# A nanobody against the YjbR protein

The target is the YjbR protein from Asticcacaulis.

Target sequence: MVDSALVHELVAVLPGAINDSTPERLIFSVRGRGFAWTFMQRDTPKQKRWPNRDVLAVSCPLDHKELLIEAAPDIFFDDAHYRGYPAVLVRLPAISADELANLLARAHAMQLNKPLKPKRPRQ

Starting nanobody sequence: QVQLVETGGGLVQAGGSLRLSCAASGNISNAFLLGWYRQAPGKQRELVAAILGPDGTSYADSVQGRFTISRDNAKNAVYLQMNSLTPEDTAVYFCNARSISPRNRRSVEEYWGQGTQVTVSS

Folding the sequences together gives this model.
Amino acid sequence: MVDSALVHELVAVLPGAINDSTPERLIFSVRGRGFAWTFMQRDTPKQKRWPNRDVLAVSCPLDHKELLIEAAPDIFFDDAHYRGYPAVLVRLPAISADELANLLARAHAMQLNKPLKPKRPRQ
Amino acid sequence: QVQLVETGGGLVQAGGSLRLSCAASGNISNAFLLGWYRQAPGKQRELVAAILGPDGTSYADSVQGRFTISRDNAKNAVYLQMNSLTPEDTAVYFCNARSISPRNRRSVEEYWGQGTQVTVSS
């Protein structure tokens, strides 16, 4: 069973990862790009979003996101707010530590390896 | 416990190539990070190359395009192919692995080799 302490340990060893988490919300980035964060849940359209500490959003290519949800819907899911967005929602009580470690490392690599903006030529 | 042993270091002329190998005494196929670090005299240890998860890779800017990290799960080994070497690549190179503890599934285990010297002459 995965808790937030393990998520902190897994991220702490990833090169260049920045931890901006609060006691209520996990927030991790690399090169200024988020790769994992606590899901802000809304139960009805009129309610304020609240941090669901059992659900971690993790950066993921869209085609891989769809495959994960199809293969293991009790672990991986989507939300209308996230439709078409390259992140998958993960139920932390359901995912194994080994699977989460690999998912976080992949999400980190995805954001780390995005091309840097080229320097603008002098005008 | 996993023990990591680096081999393949040595003296090479600038422009040359070396291939470092890291043999593991235990199973590293489940490691979520496999890396090569280096430390030159008087400098801090720096990441050179890493395999991140099943298929991600990362390289230091100084080695991008010249070095290639790879793994062979059947041989329980990690490799670093180093091409177009320069004197600035002179350092002790260390293999590193990080995985979830099989005994305590709530902690990360970290393993380091003892290092192998790479010396690039001008």

Every structure and outcome described here is a computed prediction, and none comes from an experiment.

## Val108Ile

The binder carrying Val108Ile is predicted to outperform the starting design. In CDR3, Val108 rests against target Glu9 and Leu10 and makes a backbone hydrogen bond to Glu9. Isoleucine keeps the packing without that bond, so its extra carbon may fill the space more profitably. This mutant becomes the working design.

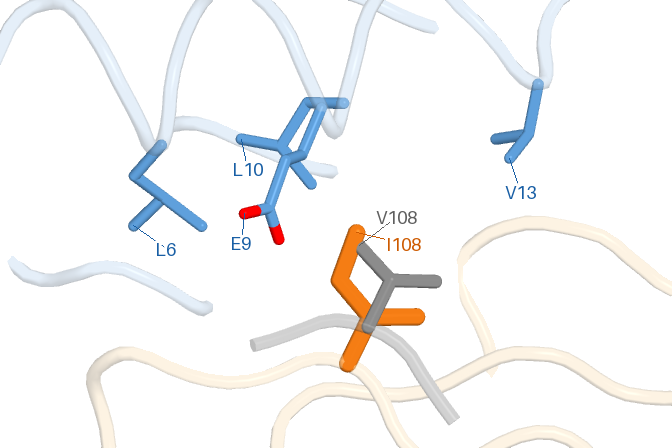
Val108Ile beside target Leu6, Glu9, Leu10 and Val13, with the old side chain gray, the new one orange and target residues blue. Only one of the repeated predictions is pictured each time, with dashes for its possible hydrogen bonds; the text counts only contacts that most of the models share.

## Leu33Val + Gly53Thr

The mutant bearing Leu33Val + Gly53Thr falls far behind the working design in the prediction. Binder Leu33, in CDR1, grazes target Val13 and Pro15, while Gly53, in CDR2, skims target Asn102 and Ala105. After the swaps, the binder cannot be placed reliably. Threonine may crowd a spot suited to glycine, though either swap could be responsible. Neither is kept.

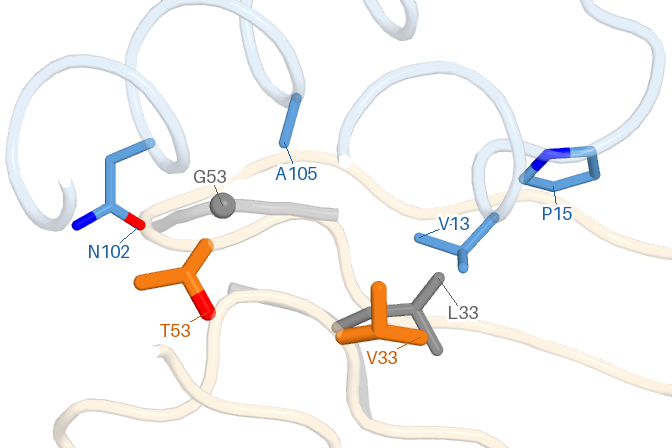
Leu33Val + Gly53Thr laid onto the earlier pose, near target Val13, Pro15, Asn102 and Ala105.

## Leu52Ile

Modeling suggests that Leu52Ile costs the binder much of its affinity. Leu52, in CDR2, lies against target Pro15, Ala105 and Ala109, whereas the mutant finds no convincing position on the target. Isoleucine is just as large but branches nearer the backbone, which points to a problem of shape. Leucine stays.

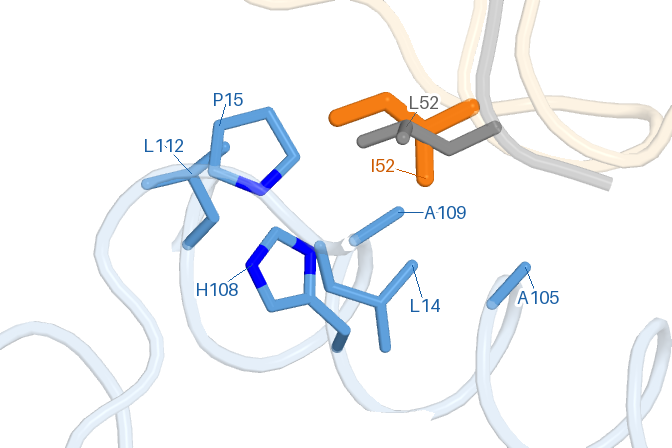
Leu52Ile among target Leu14, Pro15, Ala105, His108, Ala109 and Leu112.

## Ser58Tyr + Glu110Lys

When Ser58Tyr + Glu110Lys is introduced, the computed complex is tighter. Ser58, in CDR2, only just reaches target Leu112, but the tyrosine ring packs against both Leu112 and Pro15. Binder position 110, in CDR3, has no lasting target contact before or after. The added nonpolar contact is the likelier explanation, although the swaps are not tested separately. Both enter the working design.

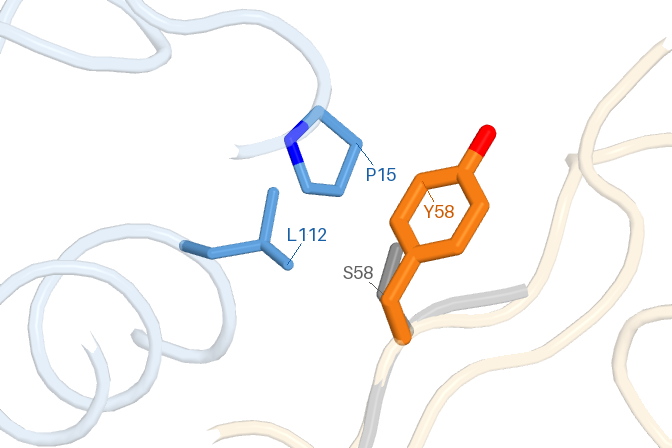
Ser58Tyr beside target Pro15 and Leu112.

## Leu52Ile alongside Tyr58

Leu52Ile, now made in the updated working design, is expected to render the binder far less potent at binding. This time the mutant can be placed: Ile52 keeps target Pro15 and Ala105 but loses Ala109, consistent with a poorer fit. Binder Arg106 gains a hydrogen bond to the backbone of target Met1, which apparently does not compensate. The swap is again discarded.

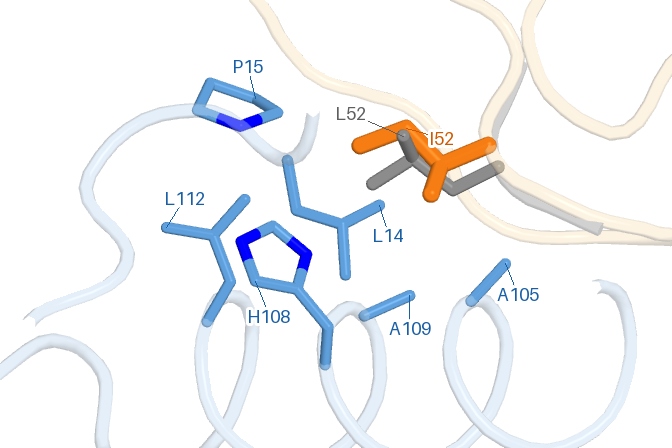
Leu52Ile with target Pro15, Ala105, Ala109 and their neighbors.

## Phe32Tyr + Pro54Lys

The binder carrying Phe32Tyr + Pro54Lys is predicted to underperform the working design. Phe32, in CDR1, nestles among target Leu10, Val13, Ala101 and Asn102, and tyrosine loses the last of these. Pro54, in CDR2, leans on target Arg106, whereas lysine only brushes that residue and Asn102. Binder Leu52 also loses target Pro15.

A hydroxyl in a mostly nonpolar patch could be unfavorable, as could a positive charge beside arginine. Both swaps are dropped.

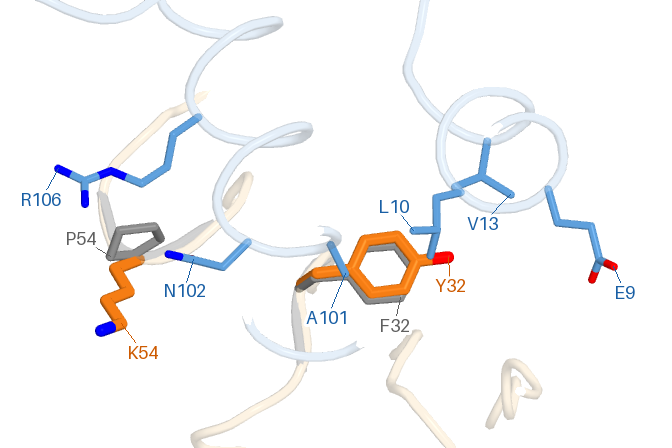
Phe32Tyr + Pro54Lys near target Glu9, Leu10, Val13, Ala101, Asn102 and Arg106.

## Phe32Pro + Arg106His

The mutant bearing Phe32Pro + Arg106His fares far worse than the working design in the calculation. Before the swaps, binder Phe32 covers the patch around target Leu10 and Val13, and binder Arg106, in CDR3, forms a salt bridge with target Asp3. Afterward, no dependable arrangement emerges. Proline removes the aromatic ring and histidine most of the charge, so either could contribute. Neither is retained.

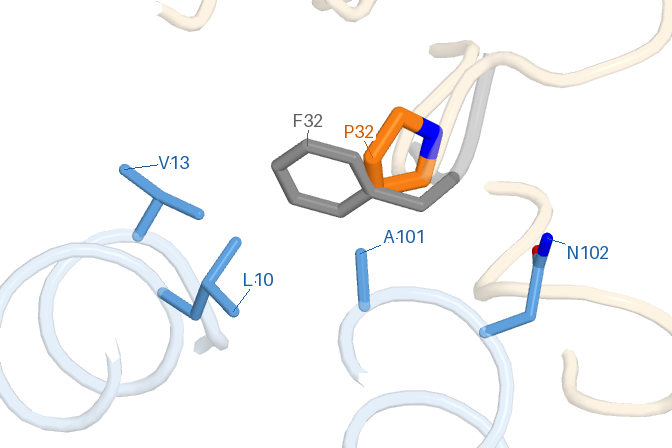
Phe32Pro superimposed on the earlier pose, with target Leu10, Val13, Ala101 and Asn102.

## Arg98Pro + Ile108Pro

Modeling suggests a large loss of affinity upon Arg98Pro + Ile108Pro. In the working design's CDR3, Arg98 lies against target Val13, and Ile108 against target Glu9 and Leu10. The mutant's placement is uncertain. Proline restricts the backbone and lacks an amide hydrogen, so these swaps may distort the loop as well as disturb its packing. They are set aside.

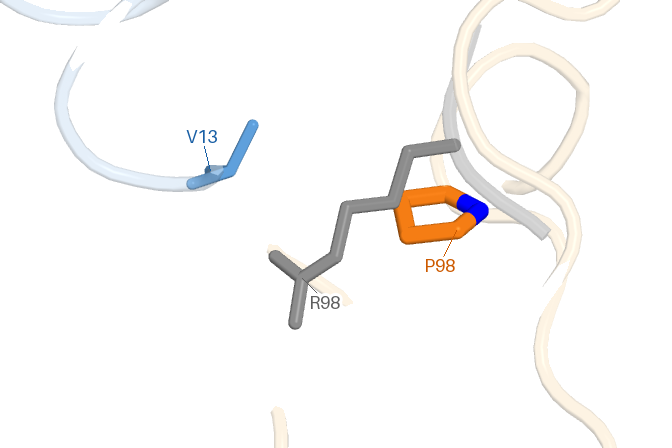
Arg98Pro laid onto the earlier pose, beside target Val13.

## Pro102Ser

When Pro102Ser is introduced, the predicted complex is about as tight as before. Neither proline nor serine at this CDR3 position holds a steady contact with the target, which may explain the indifference. The working design keeps proline.

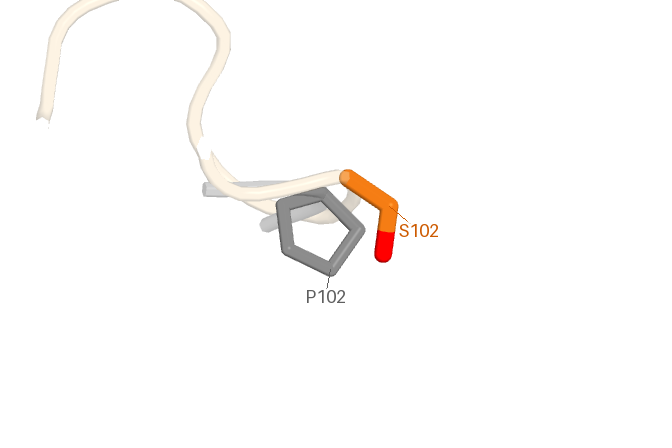
Pro102Ser in the binder, with no target residue near enough to be drawn.

## Leu52Asp + Arg98Glu

Leu52Asp + Arg98Glu is expected to leave the binder far weaker than the working design. Binder Leu52 ordinarily meets target Pro15, Ala105 and Ala109, and binder Arg98 meets target Val13, but the mutant has no well-defined binding position. Burying a carboxylate against nonpolar groups is costly, a plausible penalty at either site. Neither swap goes forward.

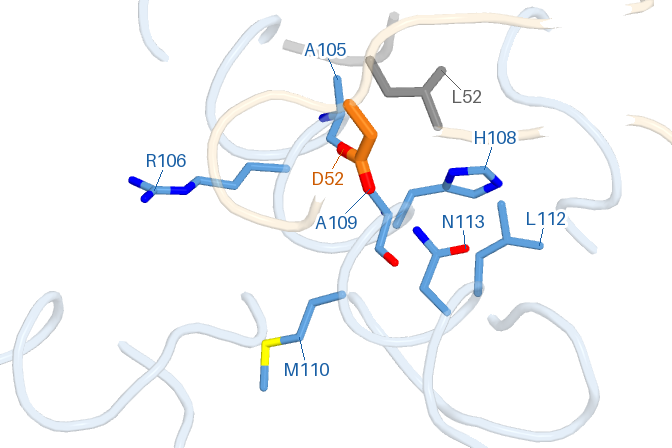
Leu52Asp overlaid on the earlier pose, with target residues including Ala105, Arg106, Ala109 and Leu112.

## Pro54Ile + Gly56Asp

The binder carrying Pro54Ile + Gly56Asp is predicted to bind far less well than the working design. In CDR2, Pro54 rests on target Arg106 and Gly56 lightly touches target Ala109. The mutant's contacts cannot be assigned with confidence. Proline and glycine often shape turns, so replacing them may alter the loop. Both original residues remain.

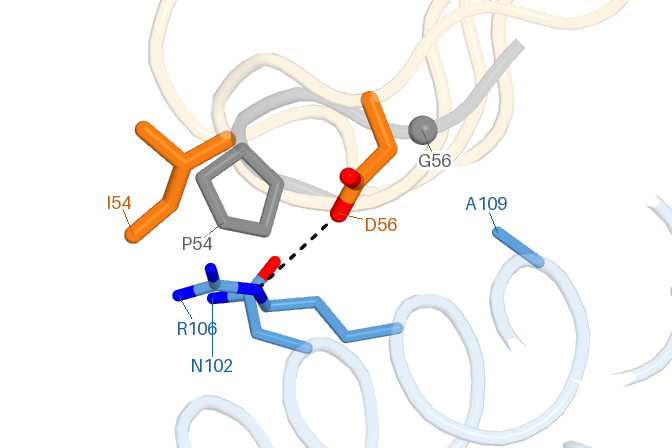
Pro54Ile + Gly56Asp near target Asn102, Arg106 and Ala109.

## Asp55Glu + Thr57Ser

The mutant bearing Asp55Glu + Thr57Ser greatly underperforms the working design in the prediction. Both CDR2 positions keep their polar contacts: a salt bridge from 55 to target Arg106, and a backbone hydrogen bond from 57 to target Asn113. Binder Leu52 loses target Pro15, hinting at a shifted loop, but the contacts do not fully explain so large a drop. The pair is rejected.

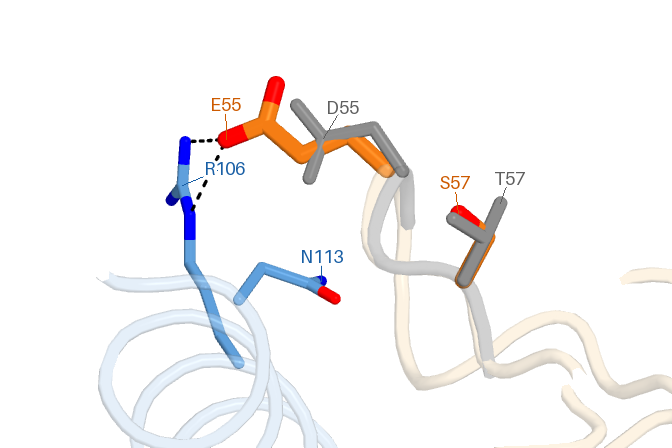
Asp55Glu + Thr57Ser with target Arg106 and Asn113.

## Tyr58Trp

Modeling suggests that affinity falls sharply upon Tyr58Trp. Tryptophan packs against target Pro15 and Leu112 just as tyrosine does, so the contacts leave the result unexplained. The larger ring may fit awkwardly, or the hydroxyl may matter. Tyrosine is retained.

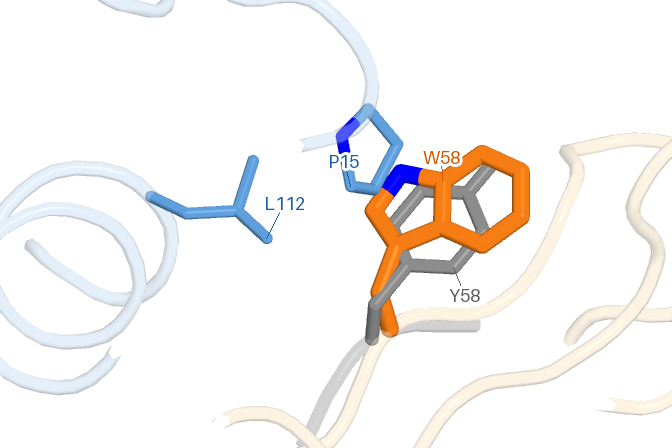
Tyr58Trp beside target Pro15 and Leu112.

## Gly53Ala

When Gly53Ala is introduced, the computed complex is far weaker. Binder Gly53 makes only glancing contact with target Asn102 and Ala105, yet one added methyl group leaves the binder without a reliable placement. Together with the earlier threonine mutant, this suggests that space or backbone geometry calls for glycine, which stays.

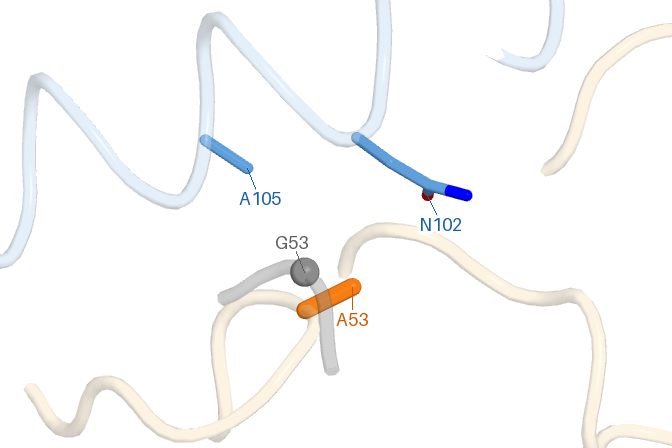
Gly53Ala beside target Asn102 and Ala105.

## Arg98His + Arg105Lys

Arg98His + Arg105Lys is expected to make the binder more potent at binding than the working design. In CDR3, His98 packs against target Val13 as arginine does. Binder Arg105 forms a salt bridge with target Asp98, whereas Lys105 merely grazes target Ala97. These contacts do not account for the gain, and neither swap can be credited alone. Both are carried forward.

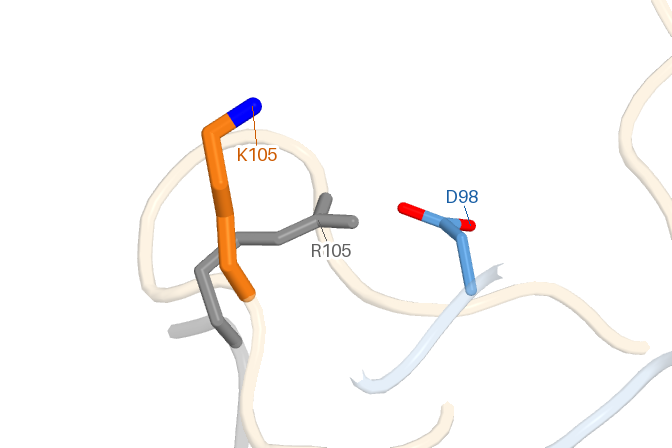
Arg105Lys in the binder, near target Asp98.

## The final design

The best design overall carries Ser58Tyr + Arg98His + Arg105Lys + Val108Ile + Glu110Lys. It is predicted to bind far better than the starting nanobody, through a confidently modeled interface.

Final sequence: QVQLVETGGGLVQAGGSLRLSCAASGNISNAFLLGWYRQAPGKQRELVAAILGPDGTYYADSVQGRFTISRDNAKNAVYLQMNSLTPEDTAVYFCNAHSISPRNKRSIEKYWGQGTQVTVSS

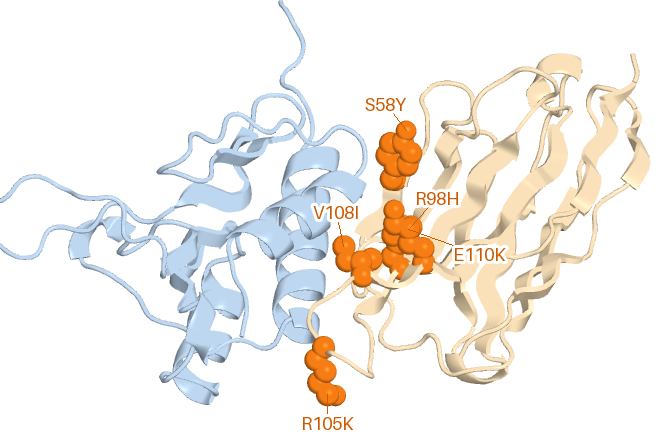
The whole final complex, with the target pale blue, the binder pale orange and side chains that differ from the start as orange spheres.

## What the target wants from a binder

The predictions favor closely fitted, largely nonpolar contact with the target's helices and the loop residue Pro15. Binder Phe32 supplies an aromatic ring for target Leu10, Val13, Ala101 and Asn102, while binder Leu33 and His98 also cover Val13. Isoleucine is preferred to valine at binder position 108, against target Glu9 and Leu10. Binder Ile100, never varied, lies on target Ala97, Asp98 and Ala101.

Around target Pro15 gather binder Leu47, Leu52 and Tyr58, with Leu52 also reaching target Ala109 and Tyr58 reaching target Leu112. Shape appears to matter here, since leucine is strongly favored over isoleucine at 52, and tyrosine over tryptophan at 58. The favored CDR2 also keeps Gly53, Pro54 against target Arg106, and Thr57 with its backbone hydrogen bond to target Asn113. Salt bridges seem less decisive, as none features among the final design's main contacts.

The predictions argue against adding a side chain at binder position 53. With less certainty, because the swaps come in pairs, they also disfavor new prolines at packing positions, acidic residues facing nonpolar patches, and even conservative changes within binder residues 54 to 57.